# Side-chain edits in a minibinder against a cupin protein

The target was a cupin type-2 domain-containing protein from the TACK group.

Target sequence: MKALGELFNIFNKPEYVVRPGIRLRPIYYTDVFMVILFVIEDEVPLHRHLSIQFGLILDGEAIFKIGDREFKVSGNTFYYIPSNVEHSVKVLKKPLYALDFFIPPREDYMKYFKNRSSL

Starting binder sequence: NERADELLEEFELMFEILAPLLRRMPEEDAEESIEIVAGAMVEILEEEGLVDEDTAEKLERVFVKFFRKVVAGKATERDVRDFRRRARRHLRRR

Predicted structure:
């Protein structure tokens, strides 16, 4: 496959702790979008952000709350979170591996792409 | 329109990142995911003022058709150029 000449093996990407139970690996970003692999042990609290988000569950099981709706998700489940819609995650089978795309890039995660000491 | 071209190129890259992941799932589930991604990308273009509601559905079908080829591993460089040309016909000039 020739599709992504710049895509790297995710096992070579550094992993950072965002907070207890939430880790991430910075995968790729451009001026338009950002790709992050999240590894979640227990939960992600209710929050919202300007960037739209869609993603794919690679492994694990969880309950996603998106707006007023809840969804049980597992491997190969694809989801979409519109801009500024509140959402939360409660992990049922840990760890949850979620590959997330943000459009535009999340400014609060940009440090993980640019910080050489935290690789 | 330079902004529109930049977004289309970035969306092409996103399609290629997603393609191997979507190949792991049953064809029906992959088809649903293709439609979700294409819809989200057209929504971004609408928010940017680059496509209006009247042509958004047509542009979404152009994205879906191209993304299907990418997911199937059948997209050629000619397919990419054809996608760009067809998509631009639905985008506003700025």
């Amino acid at each position: 496959m020739k599709a992504l000449g710049e895509l790297f093996n995710i096992f070579n990407k550094p992993e950072y702790v965002v907070r207890p139970g939430i880790r991430l690996r910075p995968i790729y970003y451009t001026d338009v979008f950002m790709v992050i692999l999240f590894v979640i042990e227990d939960e992600v609290p209710l929050h919202r952000h300007l960037s739209i988000q869609f993603g794919l569950i690679l492994d694990g099981e969880a309950i996603f709350k998106i707006g007023d709706r809840e969804f049980k998700v597992s491997g190969n489940t694809f989801y979409y979170i519109p801009s500024n819609v509140e959402h939360s995650v409660k992990v049922l089978k840990k760890p949850l591996y979620a590959l997330d795309f943000f459009i535009p890039p999340r400014e609060d995660y940009m440090k993980y792409f640019k910080n050489r000491s935290s690789l | 329109n330079e902004r529109a071209d930049e977004l289309l190129e970035e969306f092409e890259l996103m399609f290629e990142i997603l393609a191997p992941l979507l190949r792991r799932m049953p064809e029906e589930d992959a088809e649903e995911s293709i439609e979700i991604v294409a819809g989200a990308m057209v929504e971004i273009l609408e928010e940017e003022g680059l496509v209006d509601e009247d042509t958004a559905e047509k542009l979404e079908r152009v994205f879906v058709k191209f993304f299907r080829k990418v997911v199937a591993g059948k997209a050629t460089e000619r397919d990419v150029r054809d996608f760009r040309r067809r998509a631009r016909r639905h985008l506003r000039r700025r």

All structures and binding effects described here were computed, not measured.

## Round 1: L7F, F11L and E16D

The L7F, F11L and E16D variant was compared with the parent (the best design so far), and its predicted binding was worse. Phe7 kept the contact with target Val32, and neither residue at position 11 made a steady contact. The shorter Asp16 lost target Leu4, while binder Leu13, Met25 and Ile36 also lost contacts. No single edit could be blamed.

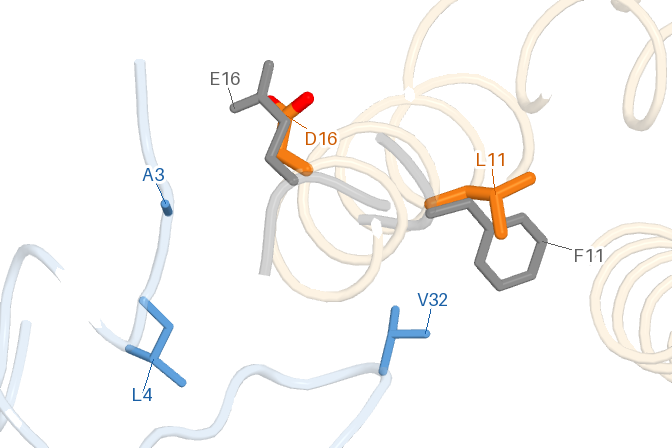
E16D and F11L near target Ala3, Leu4 and Val32, with old side chains gray, new ones orange and target residues blue. The close-ups each come from a single predicted structure, whose polar contacts are dashed; the text goes by what most predictions agree on, which may be fewer bonds.

## Round 2: M25L

Carrying M25L, the binder was greatly improved in predicted binding and became the parent. Met25, in a loop, had touched only target Asn76, whereas Leu25 also reached Leu56. Binder Arg24 gained a hydrogen bond to Asn76, although a few contacts elsewhere disappeared. The branched, less flexible leucine may have seated the loop better against this nonpolar spot.

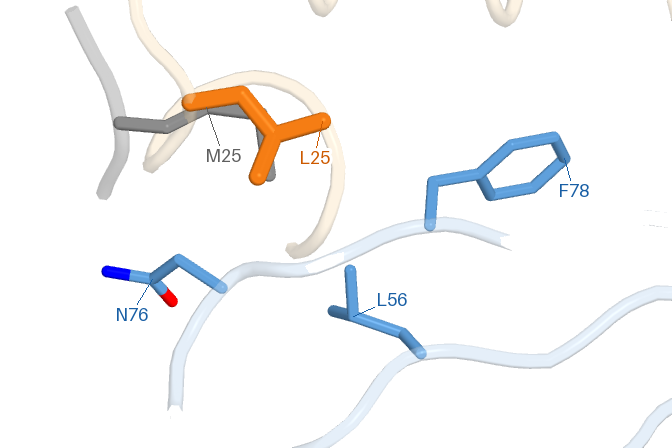
M25L with target Leu56, Asn76 and Phe78.

## Round 3: V37S

V37S severely impaired modelled binding and was discarded. Val37, in helix 2, had rested against target Phe54 and Phe78, which serine only grazed. A small polar group probably filled the space beside these aromatic rings poorly. The hydrogen bond from binder Arg24 was also lost.

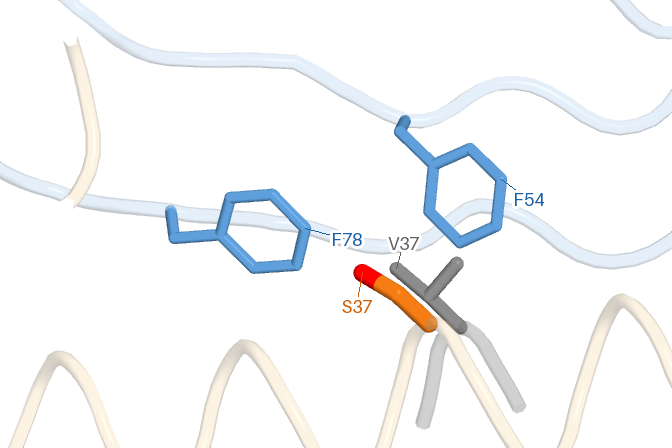
V37S with target Phe54 and Phe78.

## Round 4: R3V

The R3V variant was expected to bind less tightly than the parent and was dropped. Arg3, near the start of helix 1, had only brushed target Val32, and valine made no steady contact. So marginal a change did not explain the result, though valine's lower helix propensity may have contributed.

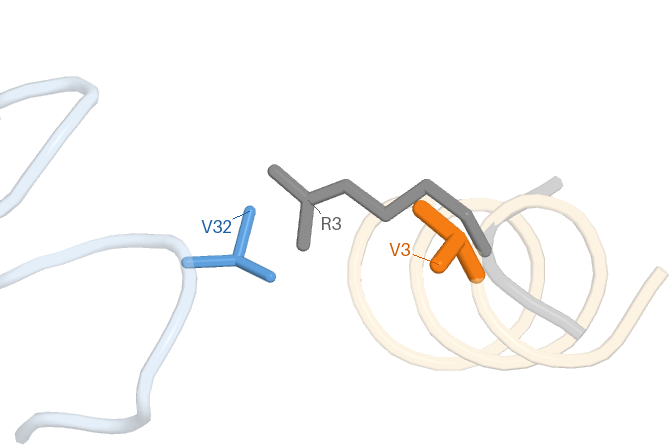
R3V with target Val32.

## Round 5: I17M

The I17M variant was assessed against the parent, and its computed binding was better, so the edit was kept. Met17, in helix 1, preserved isoleucine's contacts with target Tyr28, Phe33 and Phe101 and added Ala3. Binder Pro20 also met target Leu4. The longer, flexible side chain plausibly fitted around the rings while reaching toward the target's N-terminal helix.

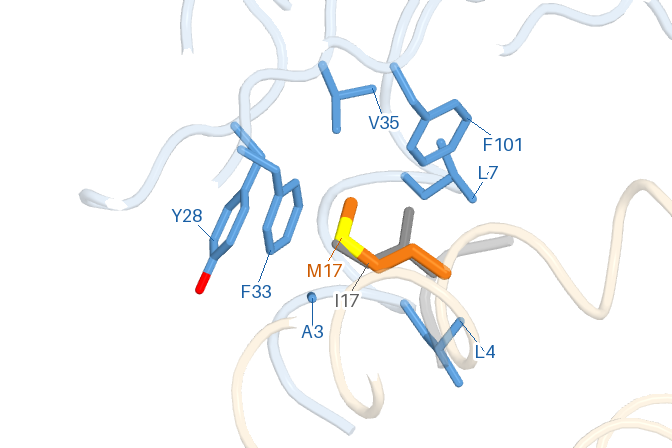
I17M with target Ala3, Tyr28, Phe33, Phe101 and neighboring residues.

## Round 6: M14Y

With M14Y, the binder was far weaker in predicted binding, and the parent stood. Met14, in helix 1, had nestled among target Phe33, Phe54, Phe101 and Ile103. The variant could not be placed reliably on the target, so its contacts were unknown. A rigid ring bearing a hydroxyl may have been ill suited to this hydrophobic cluster.

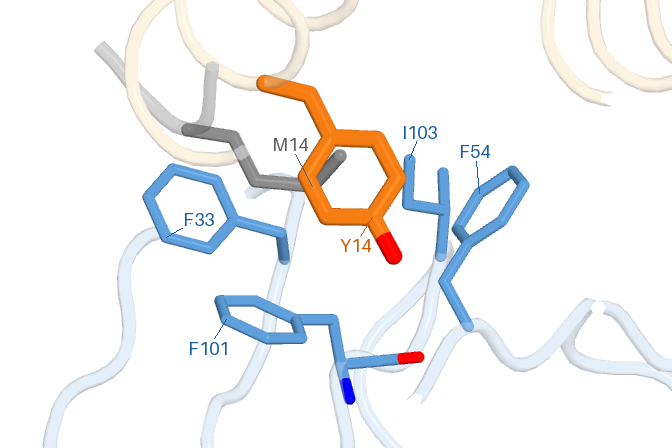
M14Y with target Phe33, Phe54, Phe101 and Ile103.

## Round 7: I44V

I44V left modelled binding essentially unchanged and was not adopted. Ile44, in helix 2, had touched target Ile52 and Ile103, while the shorter valine retained only Ile103. Binder Met17 also lost target Ala3. Neither lost contact appeared essential.

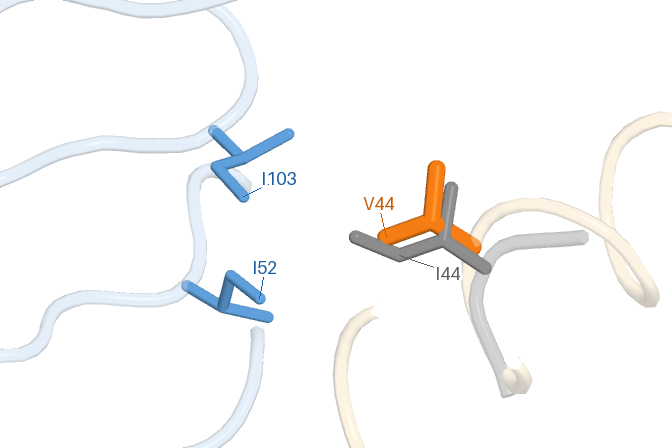
I44V with target Ile52 and Ile103.

## Round 8: M14L, A40E and E43A

The M14L, A40E and E43A variant was expected to bind far less tightly than the parent and was rejected. Leu14 retained target Phe33 and Ile103 but lost Phe54 and Phe101. Ala40 had sat against target Phe54 and Tyr80, whereas Glu40 brought a charge beside Ile52 and Ile103. Ala43 lost a faint contact with Tyr80. Poorer packing and a charge on a nonpolar surface were both plausible causes, but were not separated.

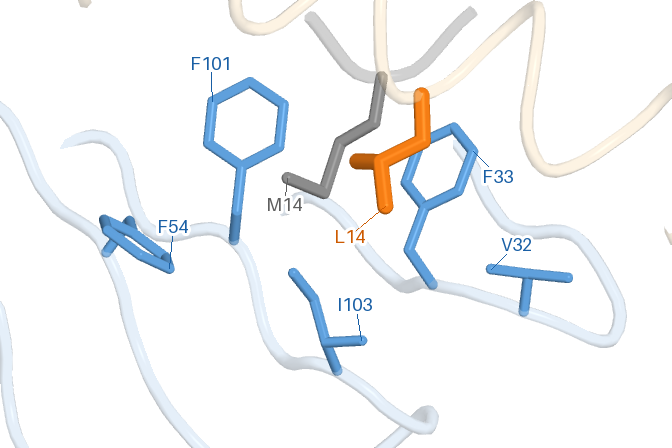
M14L with target Val32, Phe33, Phe54, Phe101 and Ile103.

## Round 9: M17A, P20K and L25E

When M17A, P20K and L25E were tested together, predicted binding was far worse, and the parent was retained. No dependable bound arrangement emerged. Alanine removed most of the side chain that had met target Tyr28, Phe33 and Phe101, while charges replaced the nonpolar partners of target Leu4 and Leu56. Any of these could have contributed.

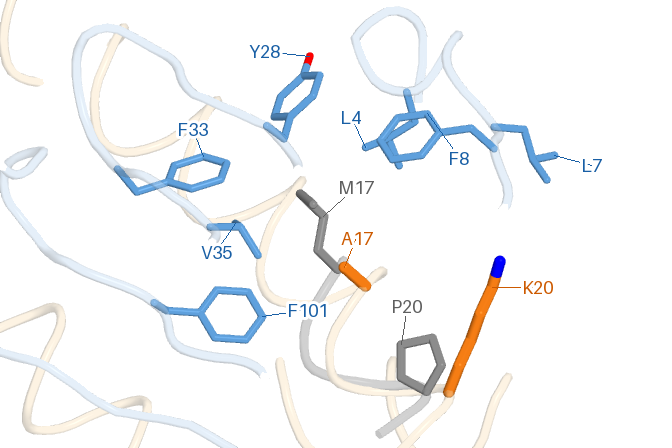
M17A and P20K with target Leu4, Tyr28, Phe33, Phe101 and neighboring residues.

## Round 10: E6D, L13N and L22R

Carrying E6D, L13N and L22R, the binder was severely impaired in computed binding and was set aside. Its position on the target was uncertain. In the parent, Leu13 had contacted target Tyr28 and Phe33, and Leu22 had contacted Phe78, so polar replacements may have weakened both patches. Glu6 had touched target Val32 and lain near the like-charged Asp31, and aspartate kept that charge.

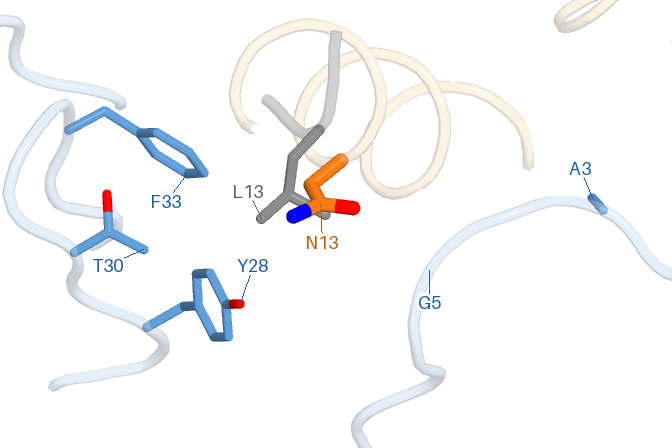
L13N with target Ala3, Gly5, Tyr28, Thr30 and Phe33.

## Round 11: L13I, E16A and S33D

Together, L13I, E16A and S33D sharply reduced predicted binding and were not kept. The model gave no trustworthy placement. Isoleucine changed the branching of the side chain facing target Tyr28 and Phe33, and Glu16 had only skimmed target Met1 and Leu4. Aspartate put a charge where Ser33 had met target Phe78, a plausible but unisolated cause.

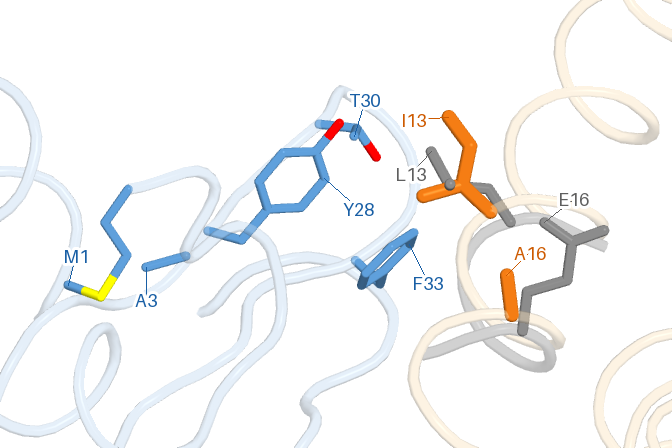
L13I and E16A with target Met1, Ala3, Tyr28, Thr30 and Phe33.

## Round 12: S33A

The S33A variant was expected to bind about as well as the parent, which stayed in place. Both serine and alanine at this helix 2 position lay against target Phe78, suggesting that the hydroxyl was dispensable.

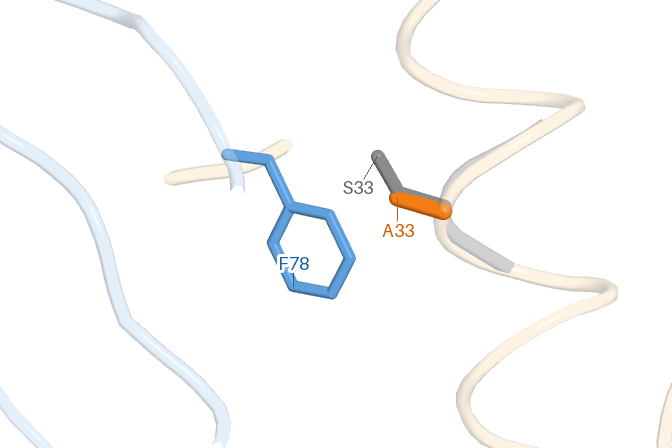
S33A with target Phe78.

## Round 13: E43I

The E43I variant was compared with the parent, and its modelled binding was worse, so it was dropped. Glu43, in helix 2, had made glancing contact with target Tyr80, and isoleucine found no steady partner. Binder Met41 gained target Phe54 and Ile103, while Pro20 lost target Leu4. These mixed changes offered no clear explanation.

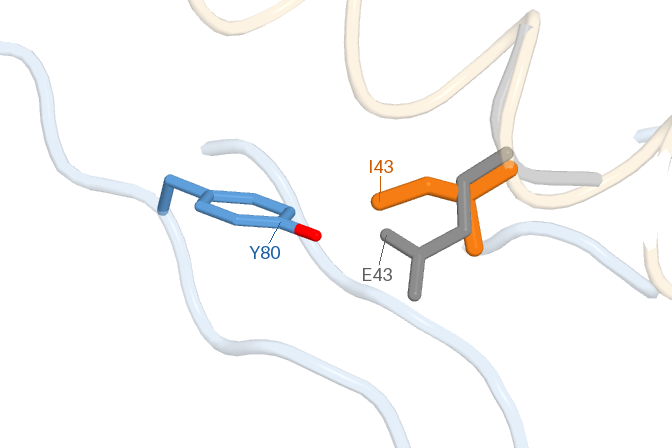
E43I with target Tyr80.

## Round 14: L7F

Carrying L7F alone, the binder was about unchanged in predicted binding, and the edit was not retained. Phenylalanine met target Val32 as leucine had, while contacts with the target's N-terminal helix were reshuffled. This hinted that the other edits caused the loss in round 1, although the parent had since changed.

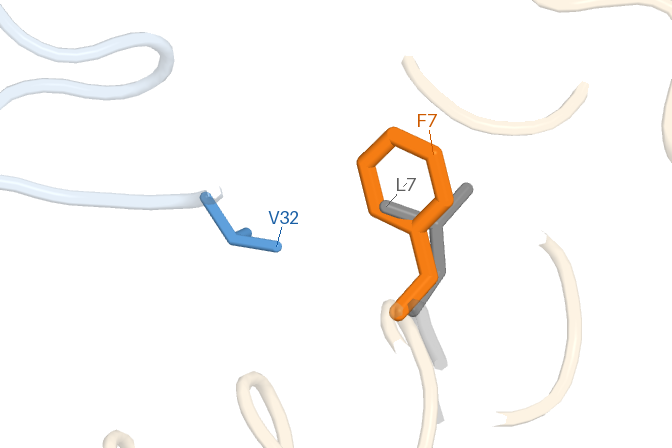
L7F with target Val32.

## Round 15: S33A, M41L and T55D

The combination of S33A, M41L and T55D improved computed binding and became the parent. Ala33 stayed against target Phe78. Leu41, in helix 2, reached target Phe54, whereas methionine had made no steady contact. Position 55, in helix 3, had no stable target partner before or after. Because S33A alone had been neutral, the added hydrophobic contact was an attractive explanation, but M41L was not isolated from the other edits.

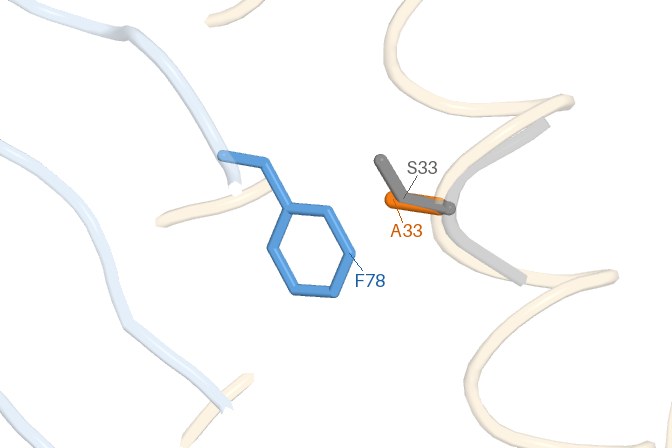
S33A with target Phe78.

## Round 16: L41Q

The L41Q variant was expected to bind less tightly than the parent and was discarded. Glutamine gave up the contact with target Phe54, and binder Leu13 and Leu21 also lost hydrophobic partners. A new salt bridge from Arg3 to target Asp31 and a hydrogen bond from Glu10 to target Tyr28 apparently did not compensate.

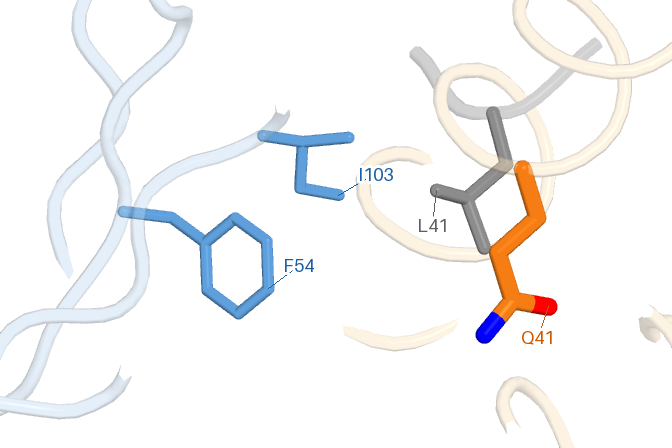
L41Q with target Phe54 and Ile103.

## Round 17: F11N

The F11N variant was assessed against the parent, and its predicted binding was far worse, so the parent remained. Phe11, in helix 1, had spanned target Val32 and Ile103, while asparagine scarcely reached Val32. The small amide probably left this nonpolar patch poorly covered.

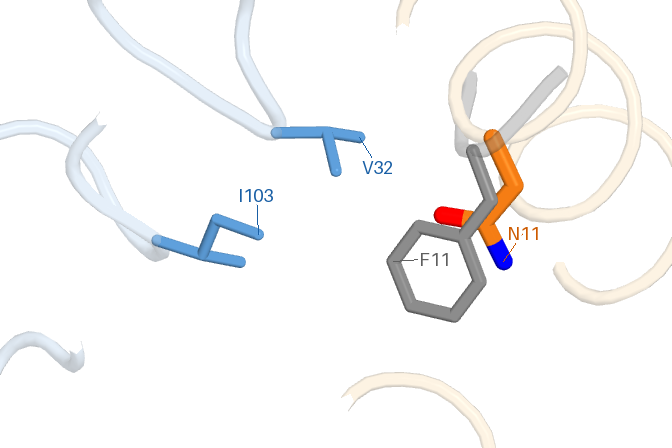
F11N with target Val32 and Ile103.

## Final design and target preferences

The best design came from round 15 and carried I17M, M25L, S33A, M41L and T55D. Its predicted binding was far better than that of the starting binder, and its interface was modelled with confidence.

Final binder sequence: NERADELLEEFELMFEMLAPLLRRLPEEDAEEAIEIVAGALVEILEEEGLVDEDDAEKLERVFVKFFRKVVAGKATERDVRDFRRRARRHLRRR

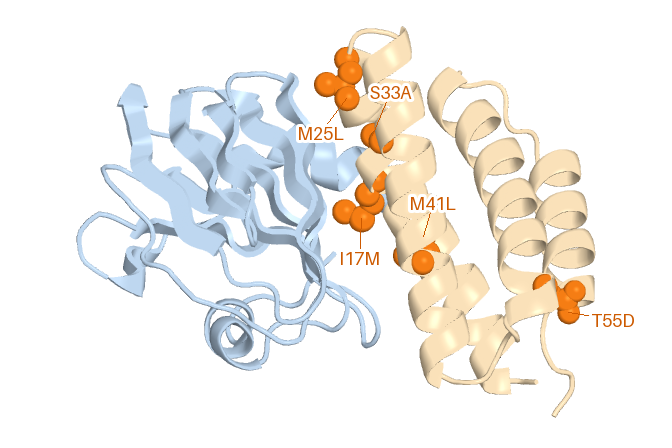
The final complex, with the target pale blue, the binder pale orange and side chains that differ from the start shown as orange spheres.

The predictions favored close nonpolar packing by two binder helices on the target's aromatic-rich strands. In helix 1, they favored flexible methionines at positions 14 and 17, both against target Phe33 and Phe101, and a large hydrophobic residue at position 11, against Val32 and Ile103. In the following loop, leucine was preferred at position 25, beside target Leu56 and Asn76. In helix 2, nonpolar Val37 and Leu41 suited target Phe54, and either serine or alanine at position 33 suited Phe78. Positions 7 and 44 tolerated modest changes in hydrophobic size.

The predictions disfavored polar side chains at binder positions 11, 37 and 41, and tyrosine at position 14. Charges at positions 20, 22, 25, 33 and 40 were suspect, but were tested only alongside other edits. Added hydrophobicity was not favored at peripheral positions 3 and 43, where the new side chains found no steady partner on the target.